Designing a nanobody against an actinomycete helix-turn-helix protein

The target is a helix-turn-helix domain-containing protein from Actinomycetes.

Target sequence: MVHRVQVRAIDNDERNRLLRIVRRSSGSVVTWRRAQMVLLSAQGMGVPEIAKVTFTSPDRVRDVLHDFNADGFDSLKPKYQAGGHRSSACLSGSRSRRSR

Starting nanobody, numbered sequentially like the target: QVQLVETGGGLVQAGGSLRLSCVASGGDFRIEATGWFRQAPGKERDFVAGIVSFGGGTYYQDSVKGRFTISRDNAKNTVYLQMNSLKPEDTAVYYCKAYYRGLSRPGVLGEVWGRGTLVTVSS

Folding the sequences together gives this model.
């Protein structure tokens, strides 16, 4: 177990914010998938199990958790859209619903 | 001893639709995630779509995005794969897989595959 990565401690406000992101029916797919991984880690699930249940690689999970620990909620949004042609395609036509 | 049963496969013309169902049963368990995979002849079993029970997040292989939709029954023991705009290259045996925890062994993440259901898309 050389590279154990887990999300840092999160408070109730942060947990509720993450839950709202995941439960949205619209918005950035990348953002809610990243939020899903963070929430699973906060519940005590390790990287190998998170990768299994989210159908992705352990490397992707580790990157998401590391970035959240460093940059918080800003890390959940796709920061690298200008040069990445594929990353924006996940959101065909979706709009964020931020009425509150 | 969780069991998964797939239904809904069959023969369909290109451009058509099918809905697959995956029903979980067998004792006291909680499903953590369910995925659909497919295996064409001579190929490996490939991921198609998945859904996480906590939060309901969905995941799709790029080649099926916009055509396939995974969803979960409110009873949470049935997962569906709605397949629209089917193409001959979607022909495969489709398997569901579940990750679960048994109530008597909650620290162990179990895995189980269904038997598979054949989908044939004719041109």
């Amino acid at each position: 177990m050389v590279h154990r990565v887990q999300v840092r401690a999160i408070d109730n406000d942060e947990r509720n914010r993450l839950l709202r992101i995941v439960r949205r029916s619209s918005g950035s797919v990348v953002t809610w998938r990243r939020a899903q991984m963070v929430l699973l880690s906060a519940q005590g699930m390790g990287v190998p199990e998170i990768a299994k249940v989210t159908f992705t690689s352990p490397d992707r999970v580790r990157d998401v958790l590391h970035d959240f620990n460093a940059d918080g909620f800003d890390s959940l949004k796709p920061k690298y859209q200008a040069g990445g042609h594929r990353s924006s395609a996940c959101l065909s036509g979706s709009r964020s619903r931020r009425s509150r | 001893q969780v069991q998964l049963v797939e239904t809904g496969g069959g023969l369909v013309q290109a451009g058509g639709s099918l809905r697959l169902s995956c029903v979980a049963s067998g004792g006291d368990f909680r499903i953590e995630a369910t995925g659909w995979f497919r295996q064409a002849p001579g190929k490996e079993r490939d991921f198609v779509a998945g859904i996480v029970s906590f939060g309901g997040g969905t995941y799709y292989q790029d080649s099926v995005k916009g055509r396939f939709t995974i969803s979960r029954d409110n009873a949470k023991n049935t997962v569906y794969l709605q397949m629209n705009s089917l193409k001959p290259e979607d022909t495969a045996v489709y398997y569901c897989k579940a990750y679960y925890r048994g109530l008597s062994r909650p620290g162990v993440l179990g895995e189980v595959w269904g038997r598979g259901t054949l989908v044939t898309v004719s041109s």

All structures and effects on binding described here are computed predictions rather than measurements.

Problem. The first step substitutes F to S at position 54 in the binder's CDR2. F54 rests against target L19, L39, L40 and Q43, and its backbone hydrogen bonds to Q36. Does this reduce predicted affinity?

Solution. Yes, it reduces it. Serine keeps the backbone bond and adds a hydrogen bond to Q43, which apparently cannot make up for uncovering the leucines. The starting design remains the incumbent, the best so far.

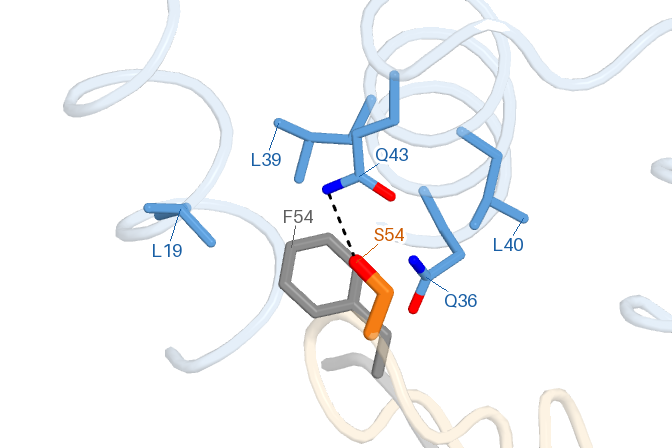
F to S at position 54 near target L19, Q36, L39, L40 and Q43, with the old side chain gray, the new one orange and target residues blue. Here and below, any dashes link polar atoms that lie close in one sampled model; some don't hold up in repeat predictions, and the text doesn't count them.

Problem. Binder E32, in CDR1, only grazes target M45 and V53. Could E to G at position 32 boost predicted binding?

Solution. No, it likely reduces binding greatly, and no reliable bound structure emerges. Such light contacts do not explain the loss, though glycine may loosen the loop. E32 stays.

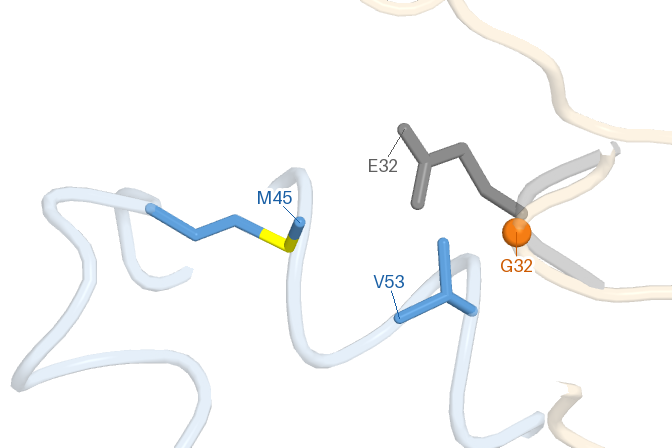
E to G at position 32, beside target M45 and V53.

Problem. Binder V52, in CDR2, lies against target Q36 and T54. Is the variant with V to N at position 52 a stronger binder?

Solution. Yes, it is predicted to be stronger and becomes the incumbent. N52 hydrogen bonds to target Q36 and the backbone of V53, so a small amide seems to satisfy polar groups that valine cannot. Binder F54 also trades target L19 and L39 for M45 and V53, and binder Y59 gains a hydrogen bond to Q36.

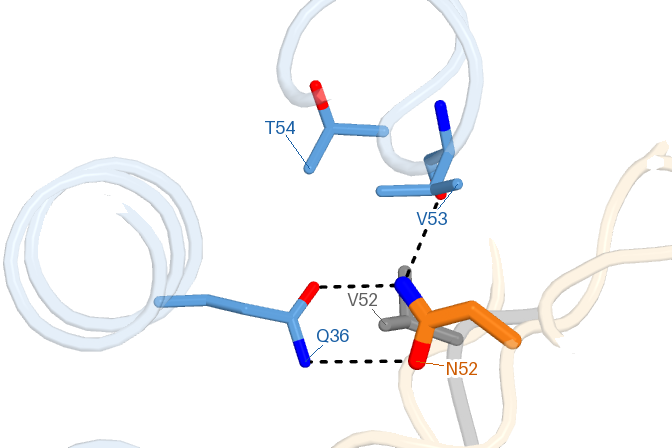
V to N at position 52, with target Q36, V53 and T54.

Problem. Binder F54 now touches target L40, M45 and V53. Does E to replace F at position 54 reduce predicted affinity?

Solution. Yes, it reduces it, so F54 stays. Only the backbone bond to target Q36 survives, probably because a charged carboxylate is a poor cover for a hydrophobic patch.

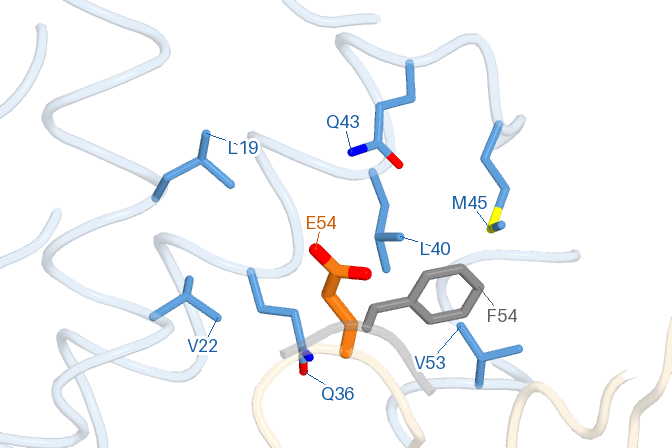
F to E at position 54, near target Q36, L40, M45 and V53.

Problem. Binder Y99, in CDR3, leans on target K52. Could Y to V at position 99 boost predicted binding?

Solution. No, it likely reduces binding, and Y99 stays. Valine touches target K52 and V53, but binder R101 loses its salt bridge to target E49, and binder Y59 leaves target F55. The tyrosine may help position other contacts.

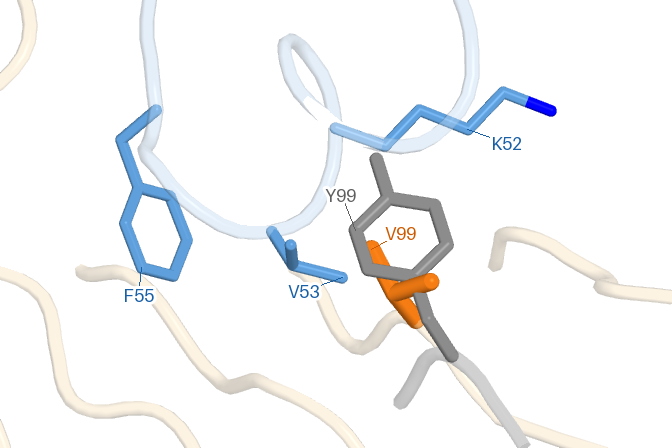
Y to V at position 99, with target K52, V53 and F55.

Problem. The next step is F to V at position 54, replacing the ring that covers target L40, M45 and V53. Is this variant a stronger binder?

Solution. No, it is predicted to be weaker and is dropped. Valine keeps L40 and the backbone bond to Q36 but misses M45 and V53, while binder L109 loses target K52. Hydrophobicity without reach seems insufficient.

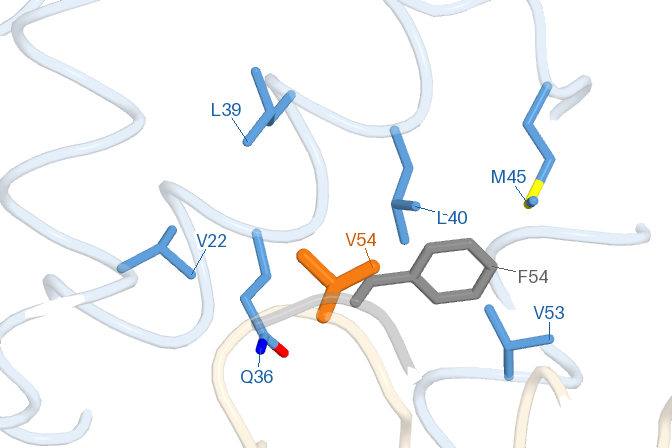
F to V at position 54, near target Q36, L40, M45 and V53.

Problem. Does F to Y at position 54, against the same target L40, M45 and V53, reduce predicted affinity?

Solution. No, it leaves it about as is. Tyrosine reproduces the contacts of phenylalanine, suggesting that the ring does the work and the hydroxyl is merely tolerated. The incumbent keeps F54.

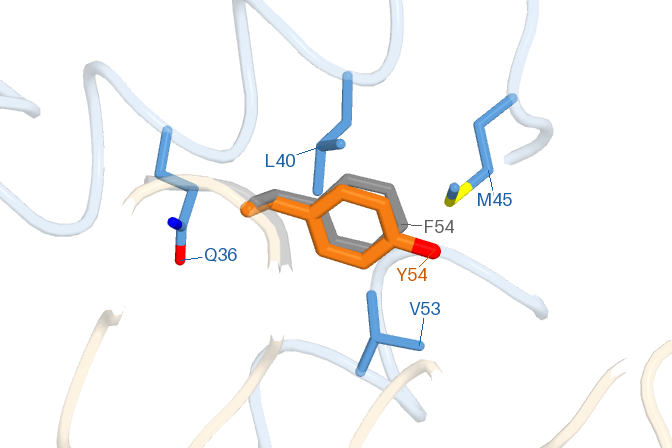
F to Y at position 54, with target Q36, L40, M45 and V53.

Problem. This step combines Y to R at position 59 in CDR2 with G to N at position 110 in CDR3. Binder Y59 touches target W32, R33, T54 and F55 and hydrogen bonds to Q36, while G110 has no lasting contact. Could the pair boost predicted binding?

Solution. Yes, it likely boosts binding, and both substitutions enter the incumbent. R59 lies along target R33 and F55 and hydrogen bonds to the F55 backbone, which may offset the like charge of R33. Binder Y99 gains target F55, while N110 makes no lasting contact. Neither substitution can be credited alone.

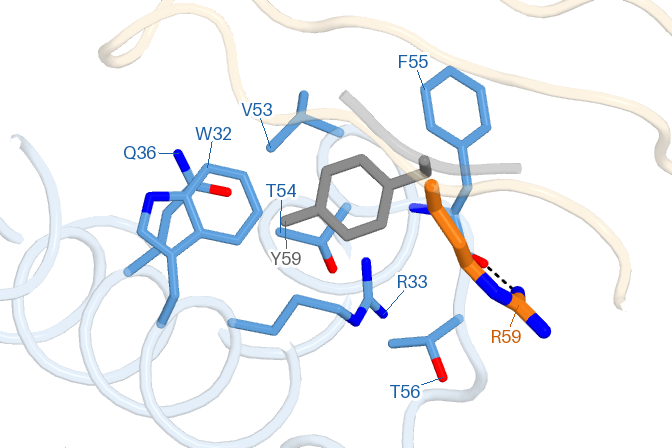
Y to R at position 59, near target W32, R33, Q36, T54 and F55.

Problem. Binder G50, in CDR2, brushes target F55, and G107, in CDR3, brushes target E49. Is the variant with G to R at position 50 and G to D at position 107 a stronger binder?

Solution. No, it is predicted to be far weaker, with no dependable docking, and both glycines stay. Arginine may crowd F55, or aspartate may repel E49, but their effects cannot be separated.

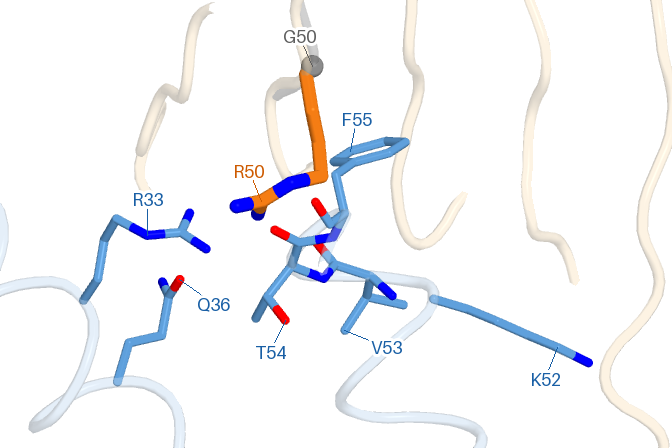
G to R at position 50, with the variant overlaid on the earlier design's pose near target R33, Q36, T54 and F55.

Problem. Binder D28, in CDR1, has no persistent contact with the target. Does D to G at position 28 reduce predicted affinity?

Solution. No, it leaves it roughly level. Glycine makes no persistent contact either, as fits a position outside the interface. The incumbent keeps D28.

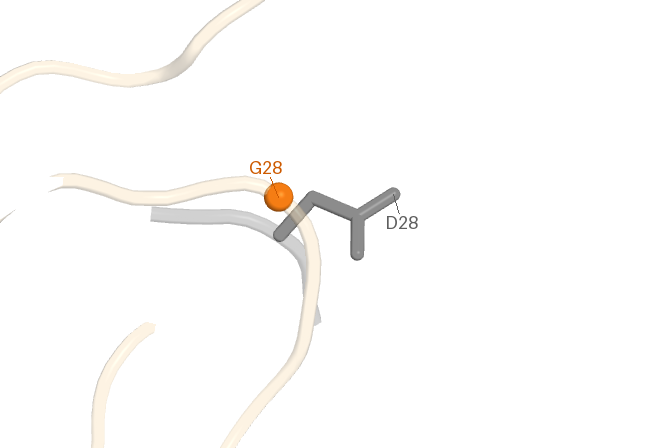
D to G at position 28, with no target residue close enough to draw.

Problem. Binder G56, in CDR2, also lacks a lasting target contact. Could G to D at position 56 boost predicted binding?

Solution. No, it likely reduces binding, so G56 stays. Aspartate finds no lasting partner, and the contacts leave the result unexplained. The loop may need glycine's backbone freedom.

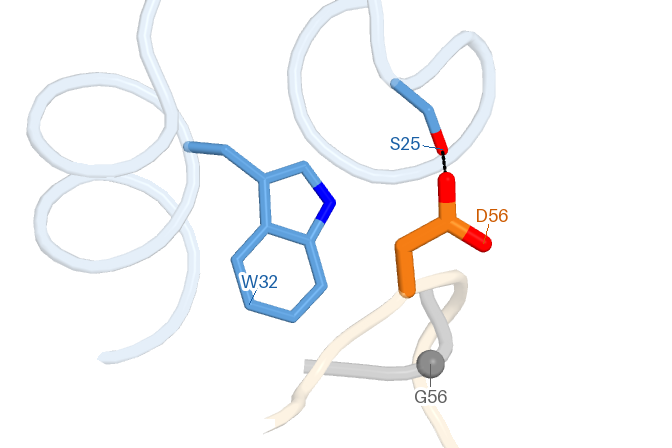
G to D at position 56, with the old binder overlaid on the new pose near target S25 and W32.

Problem. F to G at position 54 removes the binder side chain that meets target L40, M45 and V53. Is this variant a stronger binder?

Solution. No, it is predicted to be weaker, and F54 stays. The backbone bond to target Q36 persists alone, again pointing to the value of the ring's packing.

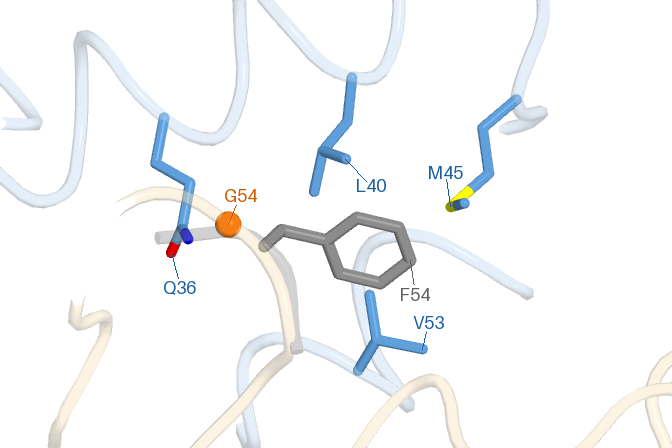
F to G at position 54, near target Q36, L40, M45 and V53.

Problem. Binder G55, in CDR2, makes no consistent contact with the target. Does G to Y at position 55 reduce predicted affinity?

Solution. No, it raises it, and this variant becomes the incumbent. Y55 settles against target L19, V22 and L39 and hydrogen bonds to Q43, probably helping by burying exposed hydrophobic surface. Binder F37 also gains contact with target F55, and binder N52 with target V53.

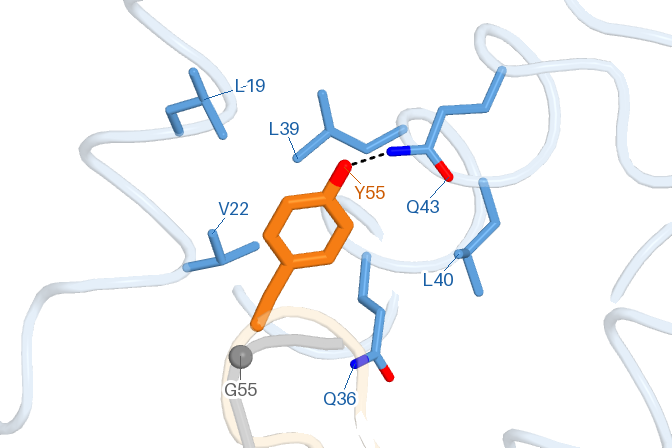
G to Y at position 55, with target L19, V22, L39 and Q43.

Problem. Binder N52 touches target V53 and hydrogen bonds to its backbone and to Q36. Could N to I at position 52 boost predicted binding?

Solution. No, it likely reduces binding sharply, so N52 stays. Isoleucine touches Q36 but cannot form those hydrogen bonds. Binder F54 also loses target M45 and V53, suggesting that the branched side chain unsettles the loop.

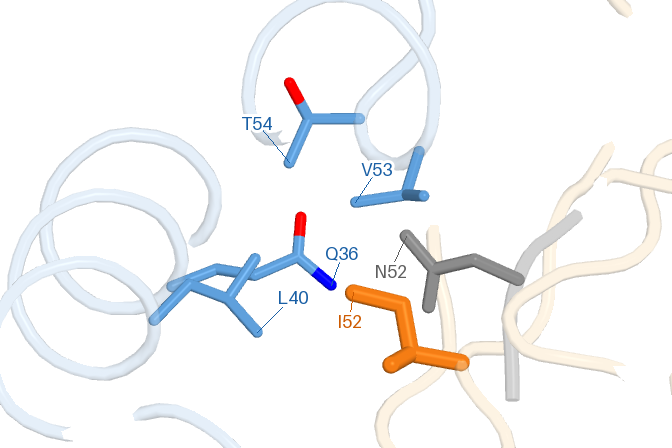
N to I at position 52, near target Q36, V53 and T54.

Problem. This step pairs Y to L at position 55 with R to Y at position 59. Binder Y55 meets target L19, V22, L39 and Q43, while R59 meets target R33 and F55. Is the variant a stronger binder?

Solution. No, it is predicted to be weaker, and neither substitution is kept. L55 reaches only target V22. Y59 touches target R33, T54 and F55, bonding to Q36 instead of the F55 backbone. Binder F37 and N52 lose their recently gained packing. Either substitution, or both, could be responsible.

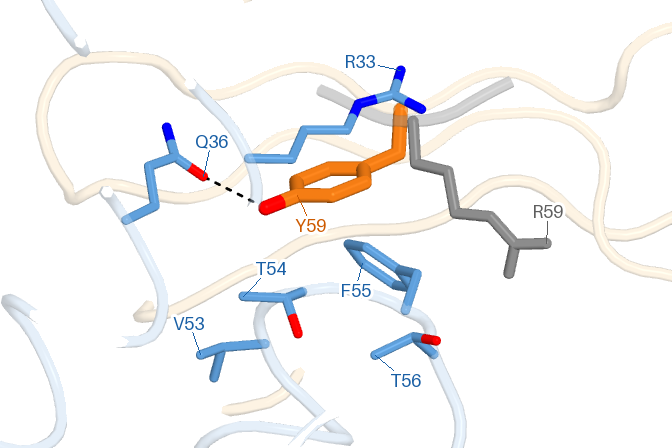
R to Y at position 59, with target R33, Q36, T54 and F55.

Problem. Binder Y55 covers target L19, V22 and L39 and hydrogen bonds to Q43. Does Y to F at position 55 alone reduce predicted affinity?

Solution. No, it leaves it much as is. Phenylalanine loses the hydrogen bond but covers the same patch plus target Q36 and L40, so the ring appears to matter more than the hydroxyl. The incumbent keeps Y55.

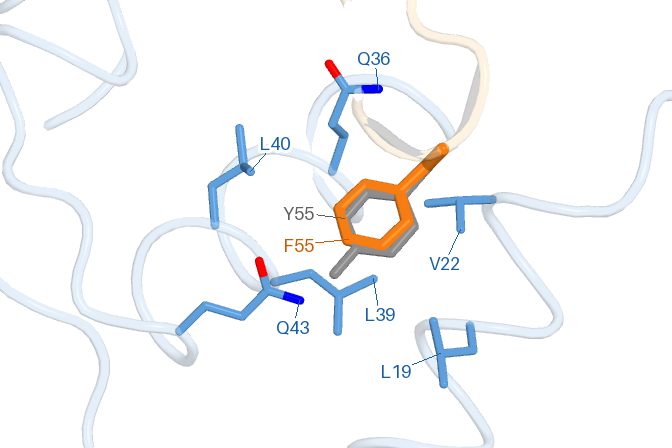
Y to F at position 55, near target L19, V22, Q36, L39, L40 and Q43.

Problem. Could N to Y at position 52, replacing the amide bonded to target Q36 and the V53 backbone, boost predicted binding?

Solution. No, it likely reduces binding greatly, and N52 stays. Tyrosine bonds to Q36 and touches V53 and T54, but the V53 backbone bond disappears. Binder F54 loses its own bond to Q36 and its contact with V53, so the ring is probably too bulky here.

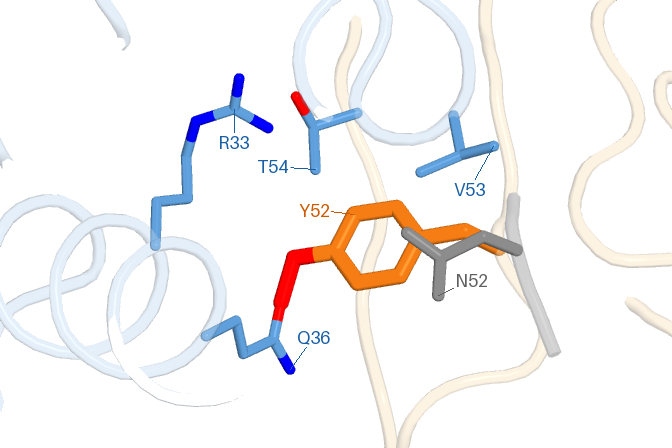
N to Y at position 52, with target Q36, V53 and T54.

Problem. Binder F54 still spans target L40, M45 and V53. Is the variant with F to D at position 54 a stronger binder?

Solution. No, it is predicted to be weaker and is dropped. Aspartate retains only L40, losing even the backbone bond to Q36, and binder N52 lets go of target V53. A short, charged side chain seems ill suited to this hydrophobic surface.

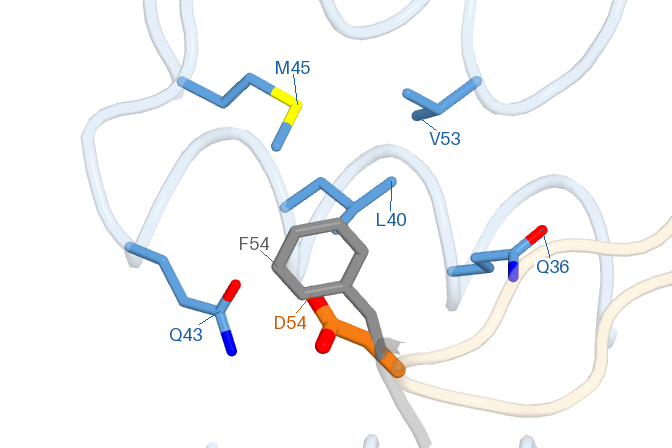
F to D at position 54, near target Q36, L40, M45 and V53.

The incumbent is therefore the best design overall, with a confidently modelled interface and far stronger predicted binding than the start. It carries V to N at position 52, G to Y at position 55, Y to R at position 59 and G to N at position 110.

Final sequence: QVQLVETGGGLVQAGGSLRLSCVASGGDFRIEATGWFRQAPGKERDFVAGINSFYGGTRYQDSVKGRFTISRDNAKNTVYLQMNSLKPEDTAVYYCKAYYRGLSRPGVLNEVWGRGTLVTVSS

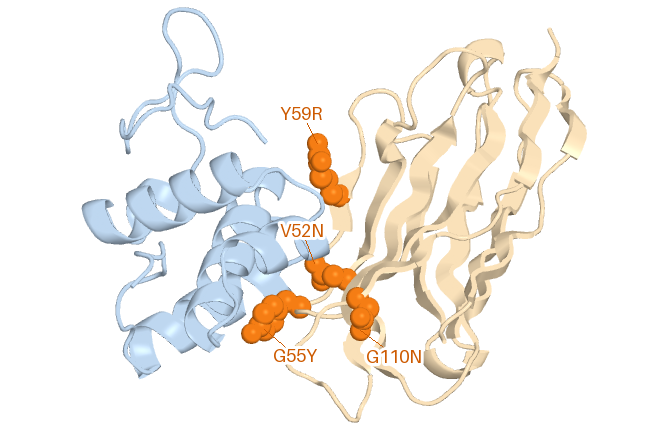
The final complex, with the target pale blue, the binder pale orange and side chains that differ from the start as orange spheres.

Against this target, the predictions favor aromatic rings, F or Y, at binder positions 54 and 55. The first covers target L40, M45 and V53, and the second L19, V22 and L39. Position 52 does best with asparagine, small enough to fit while bonding to target Q36 and the V53 backbone. R59 and N110 are favored as a pair, though only R59 holds steady contact.

Around this core, binder A33, F37, F47 and Y99 gather on target F55, Y99 and L109 lean on target K52, and R101 forms a salt bridge with target E49. Of these positions only 99 is varied, and tyrosine does better there than valine.

The predictions disfavor small or acidic residues at binder position 54, isoleucine or tyrosine at 52, glycine at 32, aspartate at 56, and arginine at 50 combined with aspartate at 107.